Mutating a nanobody against iron-regulated protein A

The starting design is a 124-residue nanobody that settles into no well-defined position on its target, iron-regulated protein A (irpA) from Synechococcus elongatus. All interfaces here are computer models, and every effect on binding is predicted from them rather than measured.

Starting nanobody: EVQLVESGGGLVQPGGSLRLSCAASGFTFSSYAMGWFRQAPGQEREFVALISRSGGSTDYSDSAKGRFTISRDNAKNTVYLQMNSLKPEDTGVYFCAAKRGYKYYPTSASYDYWGQGTQVTVSS

Target: LITNQTIQGFVDQVVVPSYVSVAAGATQLEQALQTYQQAPTAANLEAARQAWRVARDRWEQTECFAFGPADSEGFDGAMDTWPIDRQGLKTAAAQPVEQREDSRKGFHAIEELLFAATEPTLSDRQHLVILATDLTKQAQGLVTRWQQASDQPAYRSVLLSAGSTDSAYPTLNAAGTEIVQGLVDSLSEVASEKIGGPLETQEPDRFESFVSRNTLSDLRNNWTGAWNVYRGQRSDGVAAGSLQQRLQQQHPVIAQQLDQQFATARQALWAIPEPIETNLASPRGKVAVLTAQTAIAAVSDTLERQVLPLVQ

In silico complex, binder last:
């Protein structure tokens, strides 16, 4: 099922371009926050808030490949820990950011200071620049770990050498398992935790991006990231050698089921009324959220029960 | 069958130390974030510490920070909690918990699998 072309497309057409896009978004957020600090107008606040949403969109498309350096070297923790320590964040401004607990930095720490009040304070604006500089450093570091060798090989090279005696992936199927498991893990977390938690408790503040009202965008970007991995590219169409194309060729019934399940999940996610945080309580919103939860879980279940065995 | 089995609890004097272990089986341990929770009589389970799938990221409750260290050994399918400078307030049943993925909530509702717990008693 998995070929060298499958792995190369995954790395070069999806993962690396996605992390480069995140780093660019983080840089733009940092610049917007520097401008807002220097000139704290309503327009510059809105520009900074929009820059956060753009960077967040790009980051949320990377969740299903958060294996490797994102996890083992702490980038995901530093960038995306939630919940944050709100009290610790208030007092952390004097603490060097590189020495802080993950719950006092990253996207959600920035979110708290940038969105929780009508207007950030002077101290908040100074703190926001510090946080955004660190976010940019982390995002750039993650790109570097995938693209450049140092005391460890570039992670691109680790995946592209799958099946060699020197790779952490002793077979192509070992690399394929990691890719498919990433899809399963991301989509099951969306269904069971990101949607399931708030739905079960009926507590809108259990939505990850409640403070900014950005959770629905996060979920839609999680779907988009998984869709891009499945079809092997970020643009429209189906990449040659992609998981989708290989399944169409070798297991057409599974591929047809997955294609339909992805489409059904997309339709359900985009049918949820915005913002999800305020619409959870309504009967229409609750039905829409339940429908999306079920549809996303179906994609993850098919990947886990029918596709994973094919790469193991 | 998924199993999480805690050990290492016991009676200790204030200021003492304990090391808890949690042995996992029945699932792919390296795909799960792990947490420690504790429960005093009449109280809800309270978050203590968490560790990411590979161990690259950790987080702690305010009461644990600086005194407790979470770690994991994926080759042994085991997560640990080193507890130093123990106080009577640390008394309770300590539970190991597992969650697939990277997002962690400091609430018990977020975790998929739970151990049966091990008693820690801090008393002079």

Residues are numbered sequentially along each chain, without an antibody numbering scheme. Mutations are always in the nanobody, whose binding loops are CDR1, CDR2 and CDR3. Each mutant is built from and compared with the current lead, the best design up to that point.

1. K103S and S108P remove a positive charge from CDR3 and add a backbone-constraining proline. With the starting pose uncertain, neither original residue has reliable contacts. The pair is predicted to probably impair binding and is dropped. The mutant's placement is also unresolved, so contacts cannot explain the result.

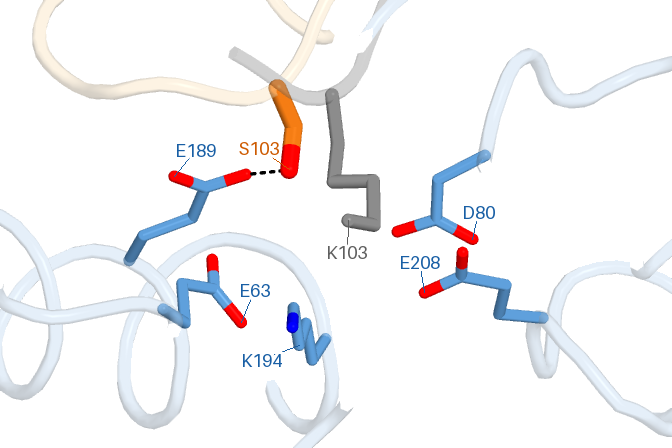
K103S with target residues E63, D80, E189, K194 and E208; in close-ups the old side chain is gray, the new one orange and the target's residues blue. These views use one predicted model apiece and draw its polar contacts as dashes; the text counts only contacts that most of the models share.

2. K103S is now made alone, again with no known partner for the lysine. This mutant is probably a poorer predicted binder, and the starting design remains the current lead. No clear pose emerges, although losing a positive charge could plausibly be costly against an acidic target.

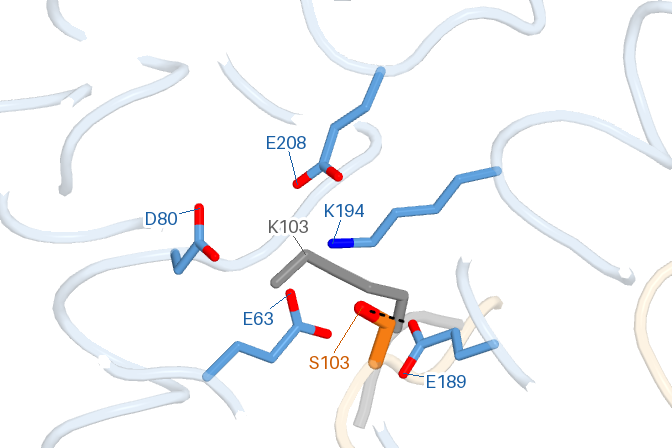
K103S with target residues E63, D80, E189, K194 and E208.

3. S31Y replaces a small CDR1 serine, whose contacts are undefined, with an aromatic ring. The mutation is predicted to improve binding and is carried forward. The nanobody now adopts a defined pose, with Y31 resting against Q181 on a target helix. The ring likely supplies packing surface that serine could not.

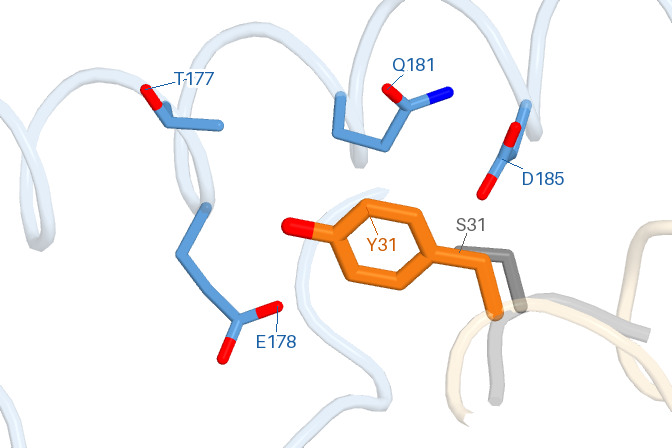
S31Y with target residues T177, E178, Q181 and D185.

4. R53H in CDR2 and R100V in CDR3 replace two arginines. R53 forms salt bridges with target E178 and D185, while R100 pairs with D185 and E304 and hydrogen-bonds to Q181. Predicted binding is greatly impaired, so both arginines stay. The mutant loses its defined pose, plausibly because neither valine nor a mostly neutral histidine can sustain those charge pairs. Each mutation's share is unknown.

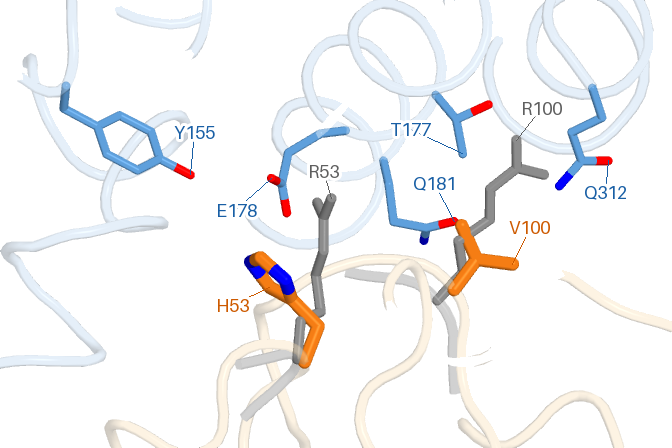
R100V and R53H, with the old binder overlaid on the new pose and target residues Y155, T177, E178, Q181 and Q312.

5. T107Y and S108P change adjacent CDR3 residues that have no consistent contact with the target. The result is a far better predicted binder and becomes the current lead. Y107 lies against target W82, P83 and R206, while P108 makes no lasting contact. Nanobody K99 gains a salt bridge to target E189, K103 exchanges target E208 for D76, and S57 hydrogen-bonds to target D102. The ring may anchor the loop while proline stiffens it, but their contributions are not separated.

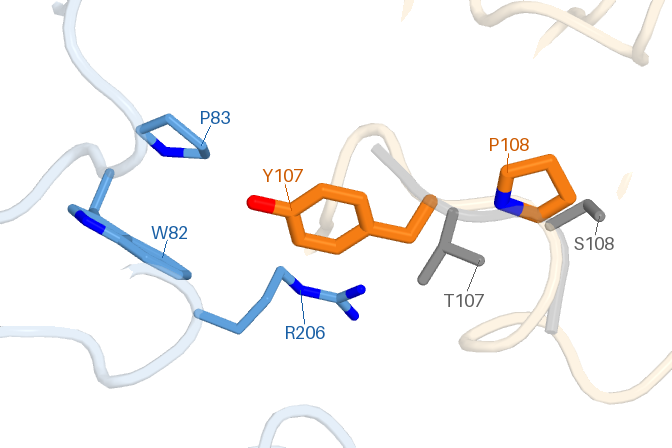
T107Y and S108P with target residues W82, P83 and R206.

6. Y31W enlarges the CDR1 ring that rests on target Q181. Predicted binding is essentially unchanged, and tyrosine stays. W31 covers target T177 and E178 as well as Q181, but the bond from nanobody S57 to target D102 disappears. Small gains and losses may cancel.

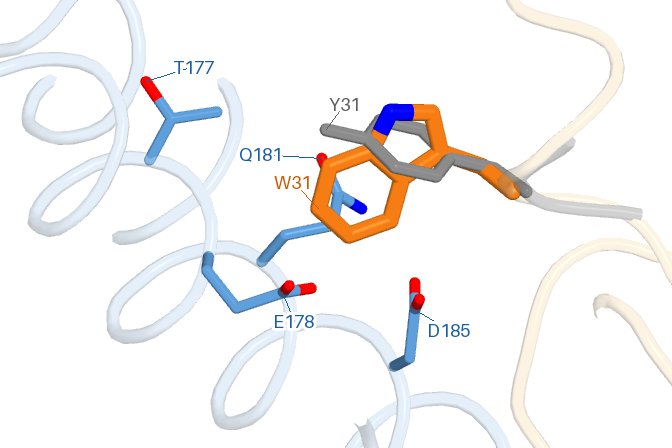
Y31W with target residues T177, E178, Q181 and D185.

7. S57K in CDR2 comes with G101H and K103V in CDR3. On the target, S57 hydrogen-bonds to D102, G101 grazes D185, and K103 forms salt bridges with D76 and D80 while leaning on E189. The combination is predicted to impair binding severely and is discarded. The nanobody can no longer be placed reliably. Losing the charge pairs of K103 is a plausible cause, consistent with K103S, though bulk at 57 or 101 could also contribute.

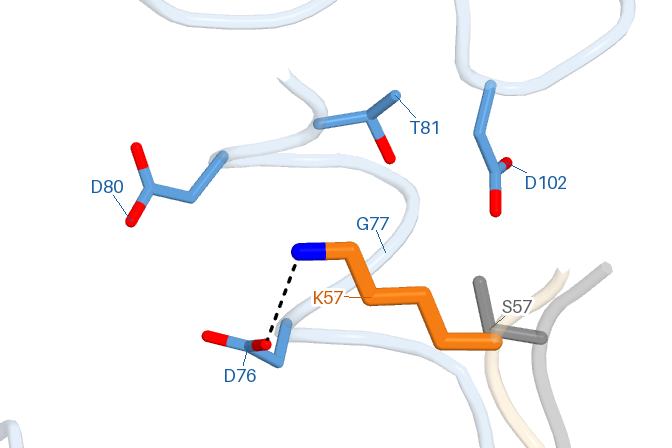
S57K with target residues D76, G77, D80, T81 and D102.

8. S30D and S54R put charges in place of two serines. S30 in CDR1 has no regular partner, whereas S54 in CDR2 hydrogen-bonds to target D71 and the backbone of S72. The mutant is a comparable predicted binder and is not kept. D30 remains unengaged. R54 reaches target E178 for a salt bridge and retains the backbone bond to D71, but gives up serine's side-chain hydrogen bonds, which suggests an even trade.

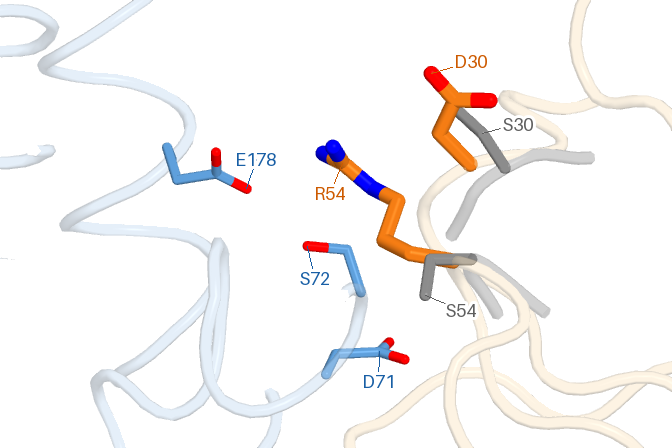
S54R and S30D with target residues D71, S72 and E178.

9. S52R, R53H and G56K alter CDR2, and G101K alters CDR3. S52 hydrogen-bonds to target D71 and R53 pairs with target E178. The glycines only brush the target, G56 at D71, S72 and G74, and G101 at D185. This is a much poorer predicted binder, so the current lead stands. New salt bridges do form, from R52 to target D102 and from K101 to target E63 and E189, and H53 bonds to target D71 and S72. However, the pose shifts, and nanobody Y31 and S54 lose their hold on target Q181 and D71. Long side chains at small positions may displace the nanobody, even when their charge suits the surface.

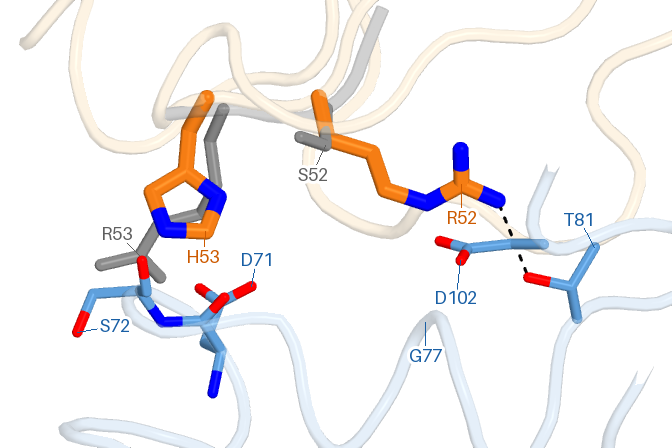
R53H and S52R, with the old binder overlaid on the new pose and target residues D71, S72, G77, T81 and D102.

10. S30D, S54Y, T58K, A109S and Y113H span all three loops. S54 hydrogen-bonds to target D71 and S72, T58 and A109 skim target D102 and E193 respectively, and S30 and Y113 have no persistent partners. Together the mutations are predicted to improve binding, and all five are kept. Only Y54 contacts the target consistently, lying over D71 and S72 with its backbone bond to D71 intact. The backbones of nanobody R53 and G56 now bond to D71 too. A better-seated CDR2 could explain the gain, but no single mutation can be credited.

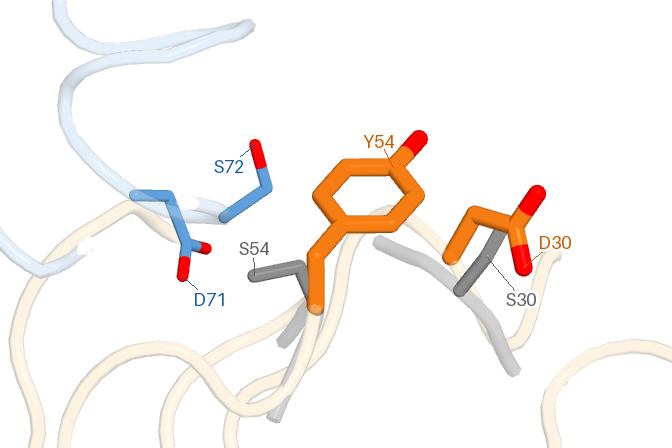
S54Y and S30D with target residues D71 and S72.

11. Y32H swaps a CDR1 ring that makes no sustained target contact. Predicted binding stays about level, and Y32 is retained. H32 finds no partner either, which probably explains the indifference, although some contacts rearrange elsewhere.

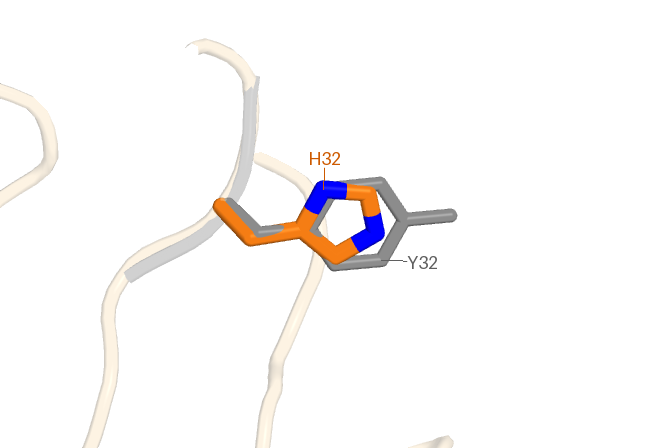
Y32H, with no target residue close enough to be drawn.

12. Y31W, Y54S and Y107W replace one tyrosine in each loop. In the current lead, these respectively touch target Q181, the D71 and S72 pair, and R206. A better predicted binder results, and it takes over as the current lead. W31 spreads across target T177, E178 and Q181, and W107 across target W82, P83 and R206. S54 recovers its side-chain hydrogen bonds, while nanobody R53 and G56 lose their backbone bonds to target D71. Broader aromatic packing is a likely reason. Y31W alone made little difference earlier, so the gain may depend on the other mutations or on the changed background.

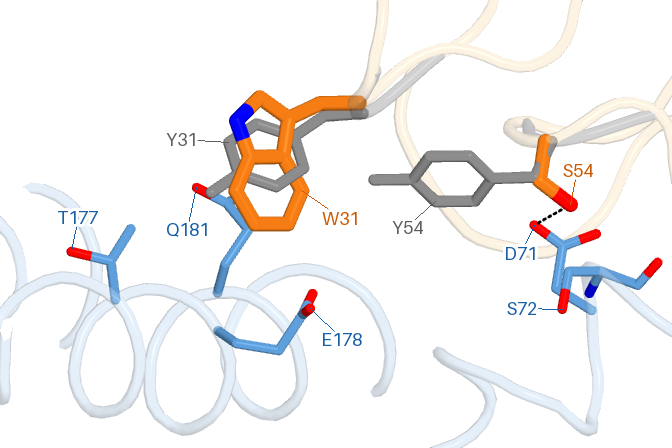
Y54S and Y31W with target residues D71, S72, T177, E178 and Q181.

13. R100N substitutes a short, neutral amide for the CDR3 arginine that bridges target D185 and E304. The mutation is predicted to impair binding and is left out. N100 scarcely reaches target Q181 and D185, and nanobody W31 slips off target E178. This single change suggests that position 100 needs arginine's charge, its reach or both, in keeping with the mutant that contained R100V.

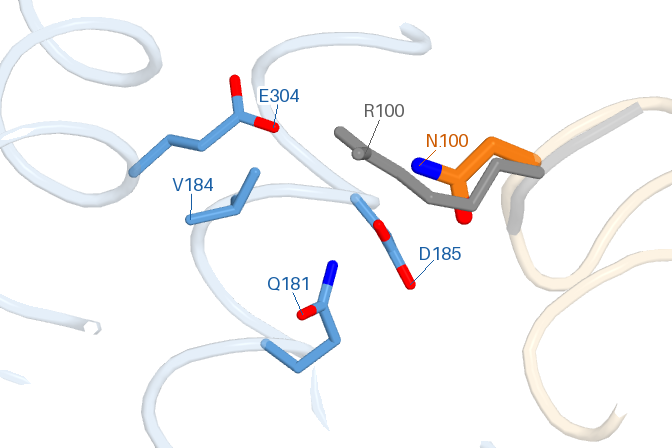
R100N with target residues Q181, V184, D185 and E304.

14. S109A and H113Y restore the starting residues at two CDR3 positions that lack stable target contacts. Predicted binding hardly moves, and the current lead keeps S109 and H113. The restored residues do not engage the target either, so these positions probably contributed little to the gain in mutant 10.

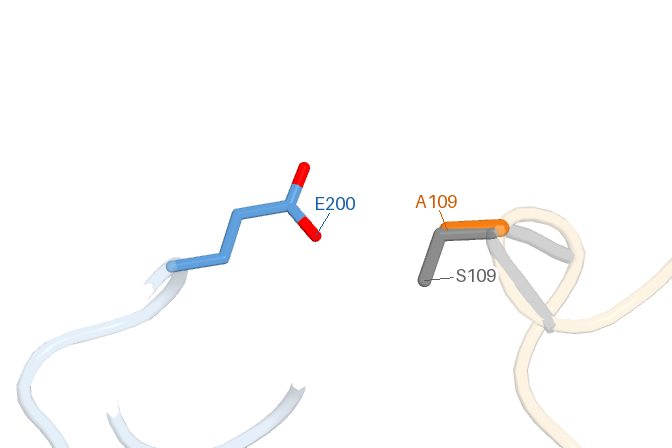
S109A with target residue E200.

The best design overall is mutant 12, a far better predicted binder than the start, with a confidently modelled interface. It carries S30D, S31W, T58K, T107W, S108P, A109S and Y113H.

Final nanobody: EVQLVESGGGLVQPGGSLRLSCAASGFTFDWYAMGWFRQAPGQEREFVALISRSGGSKDYSDSAKGRFTISRDNAKNTVYLQMNSLKPEDTGVYFCAAKRGYKYYPWPSSYDHWGQGTQVTVSS

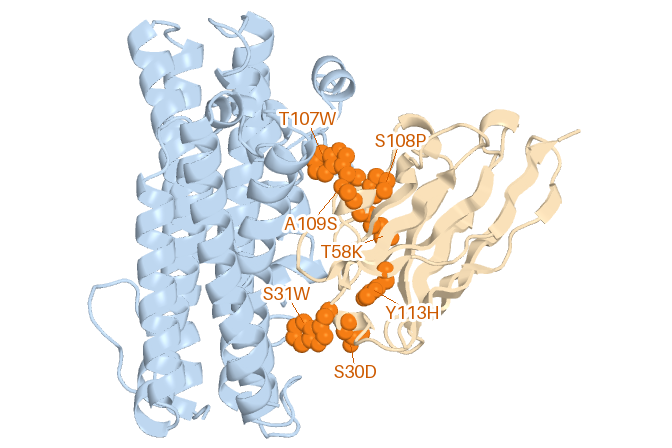
The whole final complex, with the target pale blue, the nanobody pale orange and side chains that differ from the start as orange spheres.

On this acidic, largely helical site, the predictions favor well-placed positive charges. Nanobody R100 pairs with target D185 and E304, K103 with D76 and D80, R53 with E178, and K99 with E189. The evidence is most direct for R100.

They also favor large aromatic side chains at nanobody position 31, against the target helix around Q181, and at 107, against target W82, P83 and R206, with proline alongside at 108. Nanobody Y102, Y105 and P106 add packing but were never varied. In CDR2, serines at 52 and 54 supply hydrogen bonds to target D71, although 54 also accommodates larger residues.

The predictions argue against removing the charge at 100 and probably at 103, and against introducing several bulky residues among positions 52, 56, 57 and 101, which were changed only in combination. Extra salt bridges are not expected to help binding if they pull the nanobody away from its existing contacts.